Client: The target is a bacterial DUF2283 domain-containing protein: MGKMKVWYDREGDFLEVTFQEGKGYMRDLGDDIFERVDEQGKVIGFSILNLSKRDQKAVEVPLDMAK

The starting antibody Fv has a heavy chain (HC) and a light chain (LC), each numbered sequentially: VH: EVQLLESGGGLVQPGGSLRLSCAASGFTFSDYAMSWVRQAPGKGLEWVSTISSDGNSIYDAESVKGRFTISRDNSKNTLYLQMNSLRAEDTAVYYCAKDRKKGHPLYRNIAFDPWGQGTLVTVSS VL: QSALTQPRSVSGSPGQSVTISCTGTRSDTERYKYMSWYQQHPGKAPKVIIYDTSKRPSGVPDRFSGSKSGNTASLTISGLQAEDEADYYCSAGRAGTVLFGGGTKVTVL

Here is the predicted structure of the unmutated complex.
């Protein structure tokens, strides 16, 4: 089983979550949210910028986990 | 002095492939994100792709997704752009550009300083 | 079409000031928090003249100034000189992605 890596950069105020190590292609999903995919388009993580400045207590990340 | 020298441009038929290189010197290459920016003849600037300093995070413009692959070899101070399935609209001068500041591009505003002089790619029958 | 809107051209006489606007959409105000400006003479590579909205790199004359209000960045060239005749592009770069404005041709009359 792989590990999920969660990293918060306090100075940059961003959260990075990876489900799989390796090269990732970042897709801008809007609202300071980025999807990380591998070379085959499989979702392997996501990132959220300006996490602490968001008005909502919960953040929905629109991932396309079907592929 | 920071220098960026692009090479690998030329004439190629539609559907063809080309690989661009950018030789970097005068700075610690592995500390900086790098980008490709293109300019079609008589047109404006268009960002193409960005790669993080460690090579592990890649950001592609929608117009090139799946066709172009940015990469880097930090041991050779070289940035690459593999261009496949080329189309006439890919005709442009391609510039190598260095992020002005160190750090991860995800949380930084990218400003390019300096740019290379560019290499011309012409896609024509 | 570019998501950053610039006028196609502006002009001024030597010694005058010109201002170029660069306006983004309102849907992502954090993307426009820090703006850059590039000068490009014909046949040459672009050169950064303003970064982080209002900062000049070493060697850029202080007659170039940048500012921002909301989603609109402005580049002002005071004391216009013949060598300022060039194309000028704004950009907004964040999280590895970059948008450019369509460019503004500055003509010195």
């Amino acid at each position: 089983m792989g590990k999920m890596k969660v990293w918060y950069d306090r100075e940059g105020d961003f959260l990075e979550v990876t489900f799989q190590e390796g090269k990732g292609y970042m897709r801008d999903l809007g609202d300071d949210i980025f999807e990380r995919v591998d070379e085959q388009g499989k979702v392997i993580g996501f990132s959220i910028l300006n996490l602490s400045k968001r008005d909502q207590k919960a953040v929905e990340v629109p991932l396309d986990m079907a592929k | 002095e920071v220098q960026l020298l692009e090479s690998g441009g030329g004439l190629v038929q539609p559907g063809g492939s080309l690989r661009l290189s950018c030789a970097a010197s005068g700075f610690t290459f592995s500390d900086y994100a790098m980008s490709w920016v293109r300019q079609a003849p008589g047109k404006g600037l268009e960002w193409v792709s960005t790669i993080s300093s460690d090579g592990n995070s890649i950001y592609d413009a929608e117009s090139v997704k799946g066709r172009f692959t940015i990469s880097r070899d930090n041991s050779k101070n070289t940035l690459y752009l593999q261009m496949n399935s080329l189309r006439a609209e890919d005709t442009a001068v391609y510039y190598c550009a260095k992020d002005r500041k160190k750090g991860h591009p995800l949380y930084r505003n990218i400003a390019f300083d300096p740019w290379g002089q560019g290499t011309l790619v012409t896609v024509s029958s | 079409q570019s998501a950053l809107t610039q006028p196609r051209s502006v002009s001024g006489s030597p010694g005058q000031s010109v201002t170029i606007s660069c306006t983004g959409t309102r849907s992502d105000t954090e993307r426009y928090k820090y703006m850059s400006w590039y000068q490009q003479h014909p046949g040459k590579a672009p050169k950064v003249i303003i970064y982080d909205t209002s900062k000049r790199p070493s060697g850029v004359p202080d007659r170039f100034s940048g500012s921002k209000s909301g989603n609109t960045a402005s580049l002002t060239i005071s004391g216009l000189q013949a060598e300022d005749e060039a194309d000028y592009y704004c950009s907004a770069g964040r999280a590895g992605t970059v948008l450019f404005g369509g460019g503004t041709k500055v003509t010195v009359l």

How does it sit?

Consultant: Every structure and binding verdict here comes from computation, not experiment. In CDR-H2, HC Asn56 and Ile58 pair backbones with the target strand at Gly24, and Ile58 also at Met26. CDR-H3 lies against target Phe14 and Phe34, while CDR-L3 reaches target Asp32 and Phe34.

Client: What about histidine in place of HC Asn56 and tryptophan in place of HC Ser57? Both original residues hydrogen-bond to target Arg36, Asn56 through its backbone.

Consultant: That is a large predicted loss. No reliable binding arrangement emerges, perhaps because the rings crowd the paired strands.

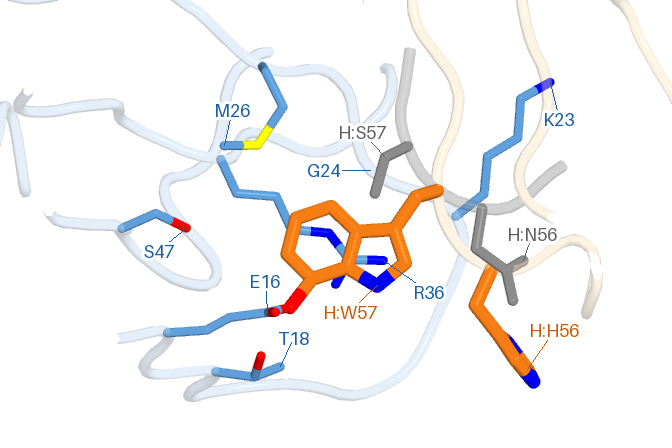
HC His56 and Trp57 in orange and the old side chains in gray, with target residues including Gly24 and Arg36 in blue. Dashes in these pictures mark polar contacts in a single prediction; the description keeps to bonds found in a majority of the models.

Client: Suppose histidine goes in place of HC Asn56, aspartate in place of HC Ser57, and tryptophan in place of LC Arg94, which salt-bridges target Asp32.

Consultant: The mutant is inferior by the score, and its placement is uncertain. Removing a positive charge opposite an acid may contribute, but the edits cannot be separated.

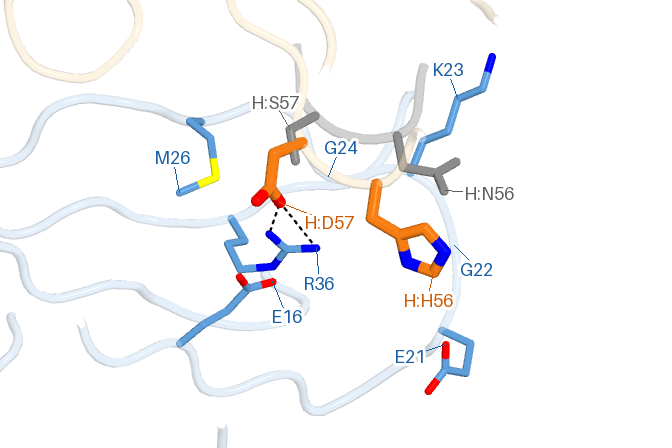
Histidine at HC 56 and aspartate at HC 57, with target Gly24 and Arg36.

Client: And valine in place of HC Asn56 with proline in place of HC Ser57, the pair facing target Gly24 and Arg36?

Consultant: This is predicted to be very harmful, with no dependable fit. Proline lacks both a hydroxyl and a backbone NH, so it may disrupt the local hydrogen bonding.

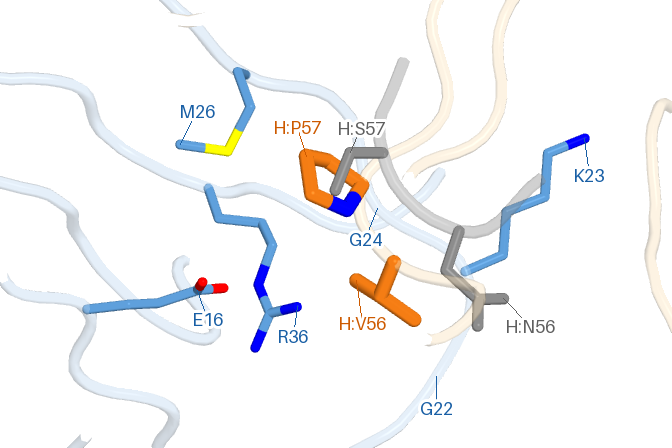
Valine at HC 56 and proline at HC 57, with target Gly24, Met26 and Arg36.

Client: HC Tyr59 rests on target Met26, HC Leu106 on target Phe14 and Phe34, and LC Glu30 grazes target Asn50. What about asparagine, lysine and proline in their respective places?

Consultant: The combination is computed to be strongly unfavorable, and the complex is unresolved. Polar or charged groups probably suit this greasy patch poorly, though proline could also matter.

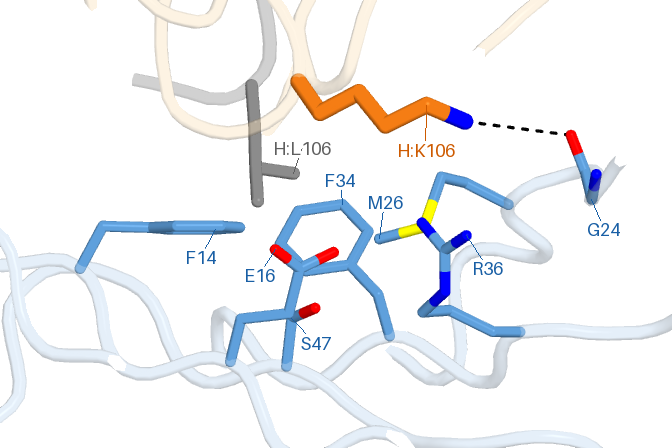
Lysine at HC 106, with target Phe14 and Phe34.

Client: What about tryptophan in place of both HC Tyr59 and LC Glu30, the neighbors of target Met26 and Asn50 respectively?

Consultant: That is a predicted gain, and it becomes the working design. HC Trp59 spans target Met26 and Phe34, while LC Trp30 makes no lasting contact. The broader ring plausibly covers more hydrophobic surface, though removing a negative charge near an acidic target might also help.

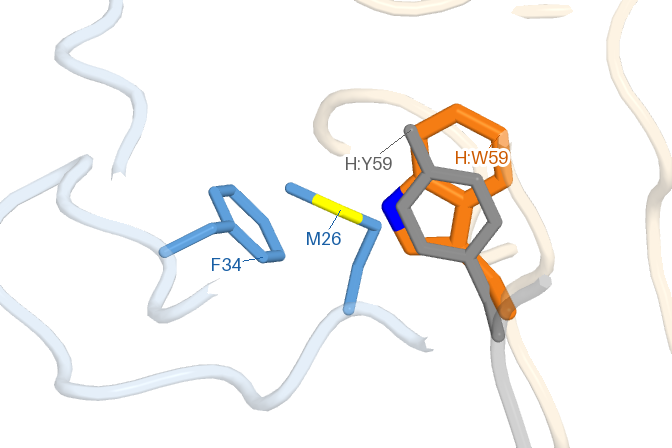
Tryptophan at HC 59, with target Met26 and Phe34.

Client: HC Leu106 touches target Phe14 and Phe34, HC Tyr107 touches target Glu11, Gly12 and Phe14, and LC Arg94 now pairs with target Asp28 and Asp32. What if glycine goes in place of both HC residues, and threonine in place of the arginine?

Consultant: The change is predicted to be neutral, so the working design stays. The glycines only brush target Phe14 and its surroundings, and LC Thr94 holds nothing. However, HC His104 settles on target Trp7 and LC Arg31 salt-bridges target Asp28, which may compensate.

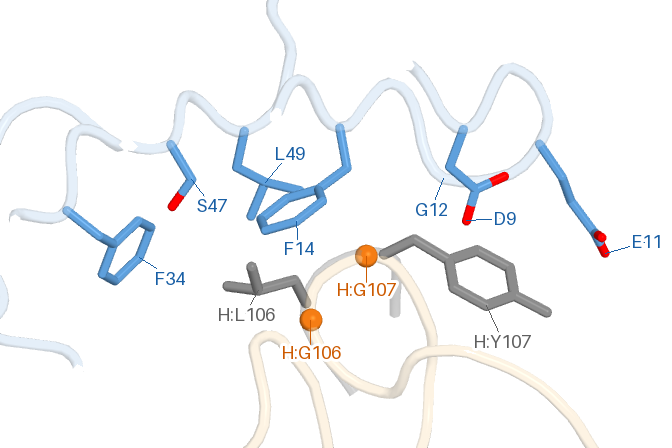
Glycines at HC 106 and 107, with target Gly12, Phe14 and Leu49.

Client: How about aspartate in place of HC Asn56, bonded to target Gly24 and Arg36, and threonine in place of HC Tyr107, which lies on target Glu11, Gly12 and Phe14?

Consultant: Together they are predicted to be deleterious. HC Asp56 keeps the backbone bonds, but HC Thr107 only skims target Asp9 and Phe14. Lost packing is a possible cause, although the glycine mutant gives up that ring without a net cost.

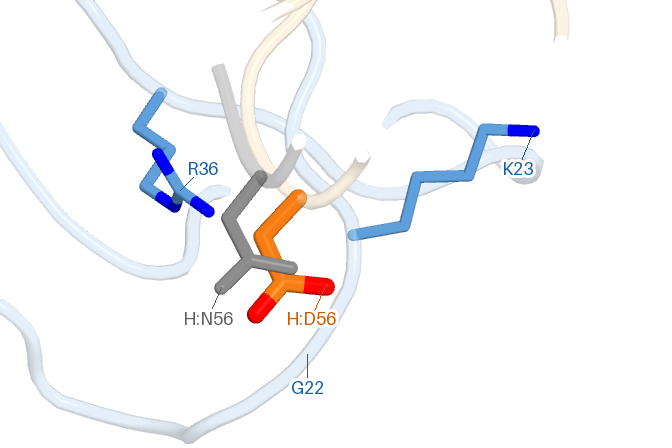
Aspartate at HC 56, with target Gly22, Lys23 and Arg36.

Client: Consider isoleucine in place of HC Asn56, valine in place of HC Ser57 and histidine in place of LC Arg94. The originals engage target Gly24, Arg36, Asp28 and Asp32.

Consultant: A large predicted loss follows, without a trustworthy docking. Valine cannot supply serine's hydroxyl, and mostly uncharged histidine is a poor substitute for arginine, so several causes are plausible.

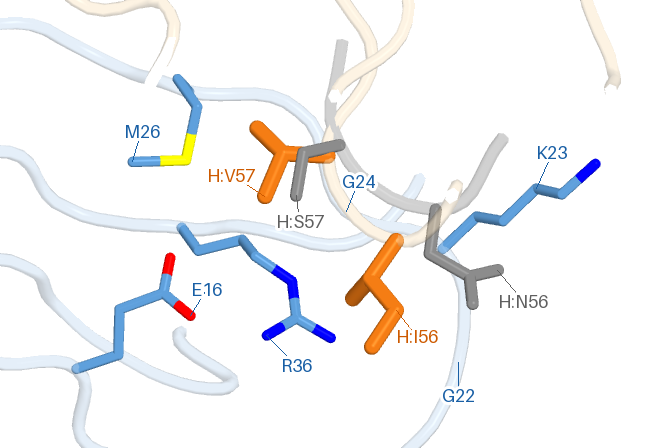
Isoleucine at HC 56 and valine at HC 57, with target Gly24 and Arg36.

Client: What about aspartate in place of HC Asn56 and threonine in place of HC Ser57, both bonded to target Arg36, plus proline in place of LC Gly93, which has no steady contact?

Consultant: This mutant is superior by the score and becomes the working design. HC Asp56 retains the backbone bonds, and HC Thr57 keeps the Arg36 bond while leaning on target Met26. HC His104 gains target Trp7 and HC Arg108 salt-bridges target Asp9, while HC Tyr107 loosens from target Gly12. Threonine's added methyl may improve packing, and LC Pro93, still out of contact, may stiffen its loop. No edit earns the credit alone.

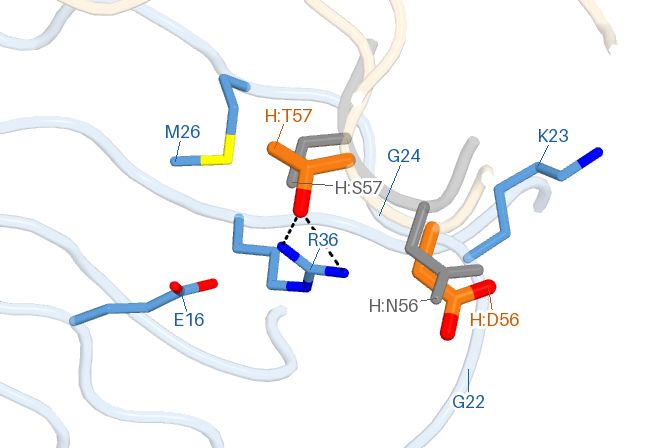
Aspartate at HC 56 and threonine at HC 57, with target Gly24, Met26 and Arg36.

Client: HC Ser53 has no stable partner, while LC Arg94 binds target Asp28 and Asp32 and rests on Phe34. What about aspartate in place of the serine and tyrosine in place of the arginine?

Consultant: That is computed to be unfavorable. HC Asp53 finds no partner either. LC Tyr94 hydrogen-bonds to target Asp32 and touches Leu49, which probably cannot repay the lost salt bridges.

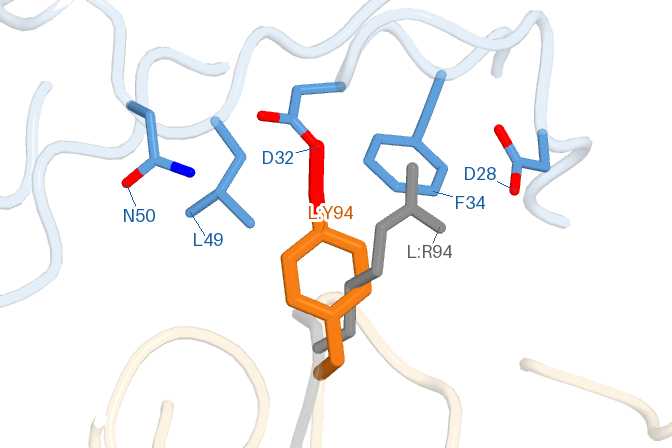
Tyrosine at LC 94, with target Asp28, Asp32 and Leu49.

Client: Take tyrosine in place of HC Trp59, phenylalanine in place of HC Tyr107 and tyrosine in place of LC Arg94. The tryptophan covers target Phe14, Met26 and Phe34, Tyr107 grazes target Gly12 and Phe14, and the arginine holds the same acids.

Consultant: The mutant is far inferior by the score, with no credible arrangement. Shrinking the ring and removing the charge may weaken two anchors at once.

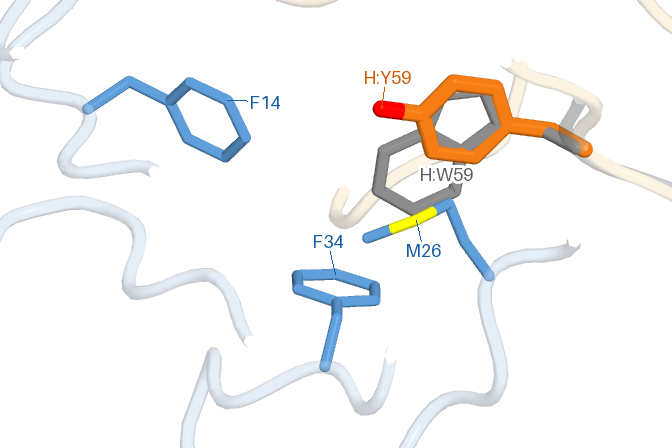
Tyrosine at HC 59, with target Phe14, Met26 and Phe34.

Client: And tyrosine in place of LC Arg94 alone, where the arginine meets target Asp28, Asp32 and Phe34?

Consultant: By itself it is predicted to be very harmful. LC Tyr94 makes no steady contact, and LC Ala95 leaves target Phe34. This isolates the position and suggests that arginine's charge and reach hold CDR-L3 against the target.

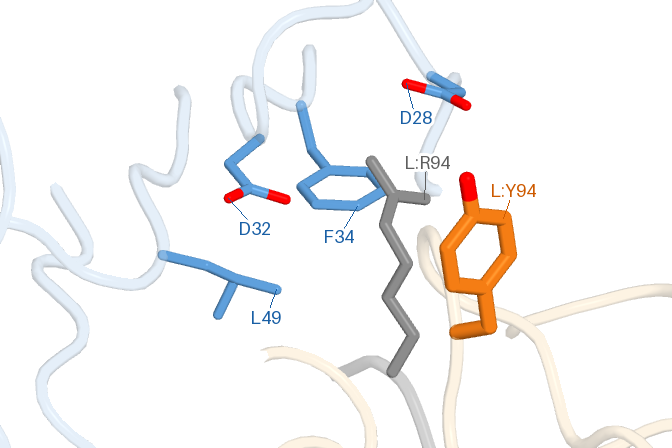
Tyrosine at LC 94, with target Asp28, Asp32 and Phe34.

Client: What if tyrosine in place of LC Arg94, the partner of those acids, comes with serine in place of LC Tyr34, which has no regular target contact?

Consultant: The predicted loss is large. Neither new residue engages, and the binder shifts. HC His104 reaches target Phe14 and HC Tyr107 reaches target Leu49, but HC Trp59 and LC Ala95 both lose target Phe34. The missing arginine is probably enough to explain the loss.

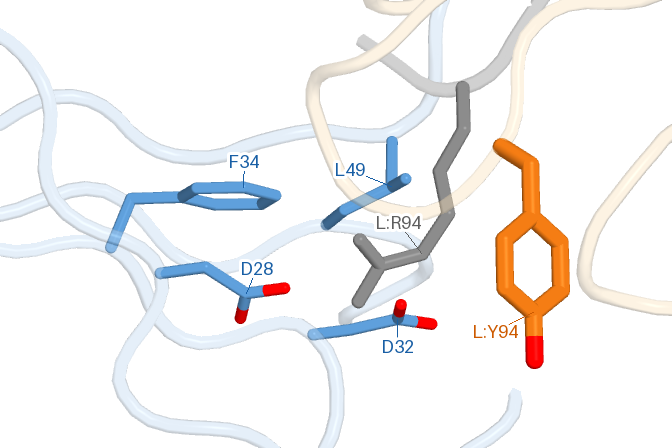
Tyrosine at LC 94, with target Asp32, Phe34 and Leu49.

Client: What about glycine in place of HC Leu106, which now sits against target Phe14 and Glu16?

Consultant: It is predicted to be beneficial and joins the working design. HC Gly106 merely brushes target Asp9, so its contacts do not explain the gain. Perhaps a smaller, more flexible residue lets CDR-H3 settle better.

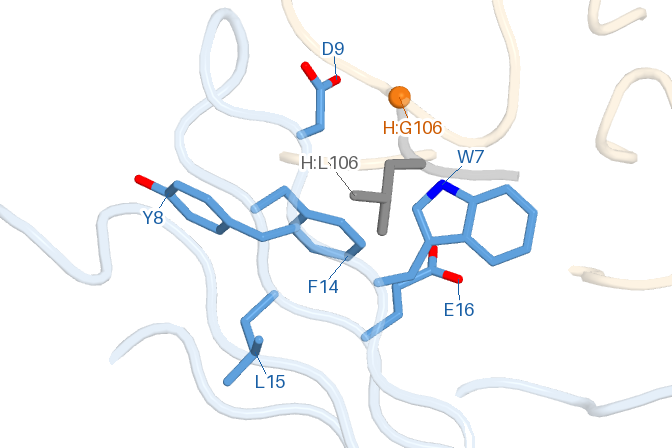
Glycine at HC 106, with target Asp9, Phe14 and Glu16.

Client: And tyrosine in place of HC Trp59, on target Phe14, Met26 and Phe34, with glutamine in place of LC Arg94, on target Asp28, Asp32 and Phe34?

Consultant: Those edits are computed to be strongly unfavorable. HC Tyr59 keeps target Met26 and Phe34 but loses Phe14, LC Gln94 is unengaged, and HC Arg108 loses its salt bridge to target Asp9. Reduced ring area and missing charge probably both contribute.

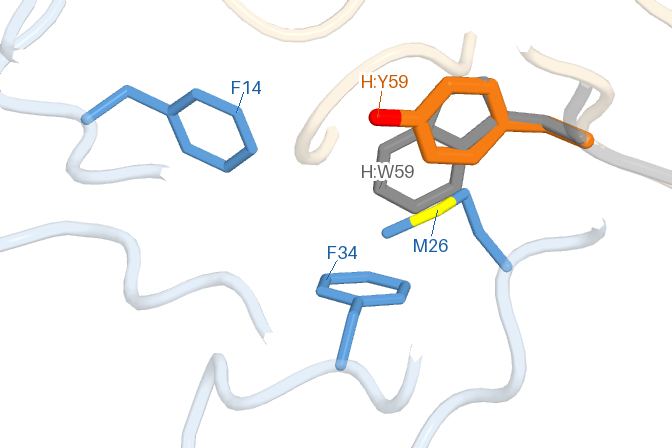
Tyrosine at HC 59, with target Phe14, Met26 and Phe34.

Client: Which design comes out best?

Consultant: The working design, carrying HC Asp56, Thr57, Trp59 and Gly106 with LC Trp30 and Pro93. It is far superior to the start by the score, and its predicted interface is confident.

Its sequence is: VH: EVQLLESGGGLVQPGGSLRLSCAASGFTFSDYAMSWVRQAPGKGLEWVSTISSDGDTIWDAESVKGRFTISRDNSKNTLYLQMNSLRAEDTAVYYCAKDRKKGHPGYRNIAFDPWGQGTLVTVSS VL: QSALTQPRSVSGSPGQSVTISCTGTRSDTWRYKYMSWYQQHPGKAPKVIIYDTSKRPSGVPDRFSGSKSGNTASLTISGLQAEDEADYYCSAPRAGTVLFGGGTKVTVL

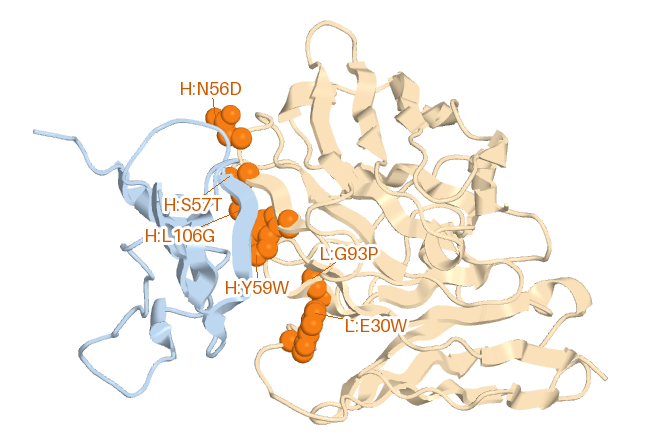
The whole final complex, with the target pale blue, the binder pale orange and the changed side chains as orange spheres.

Client: So what does this target want?

Consultant: The predictions favor backbone pairing with target Gly24 and Met26 through HC Asp56 and Ile58, with a small hydroxyl side chain at HC 57 for target Arg36. They favor a broad aromatic at HC 59 over target Phe14, Met26 and Phe34, with LC Ala95 alongside, and glycine over leucine at HC 106.

Positive charges suit the target's acids in these models: LC Arg94 for Asp28 and Asp32, HC Arg108 for Asp9 and Glu11, and HC Lys101 for Glu11. The predictions argue against bulky or purely hydrophobic pairs at HC 56 and 57, and against shrinking HC Trp59, though these appear only in combined edits. They also discourage replacing LC Arg94, whose removal breaks even only in a mutant where another arginine reaches target Asp28.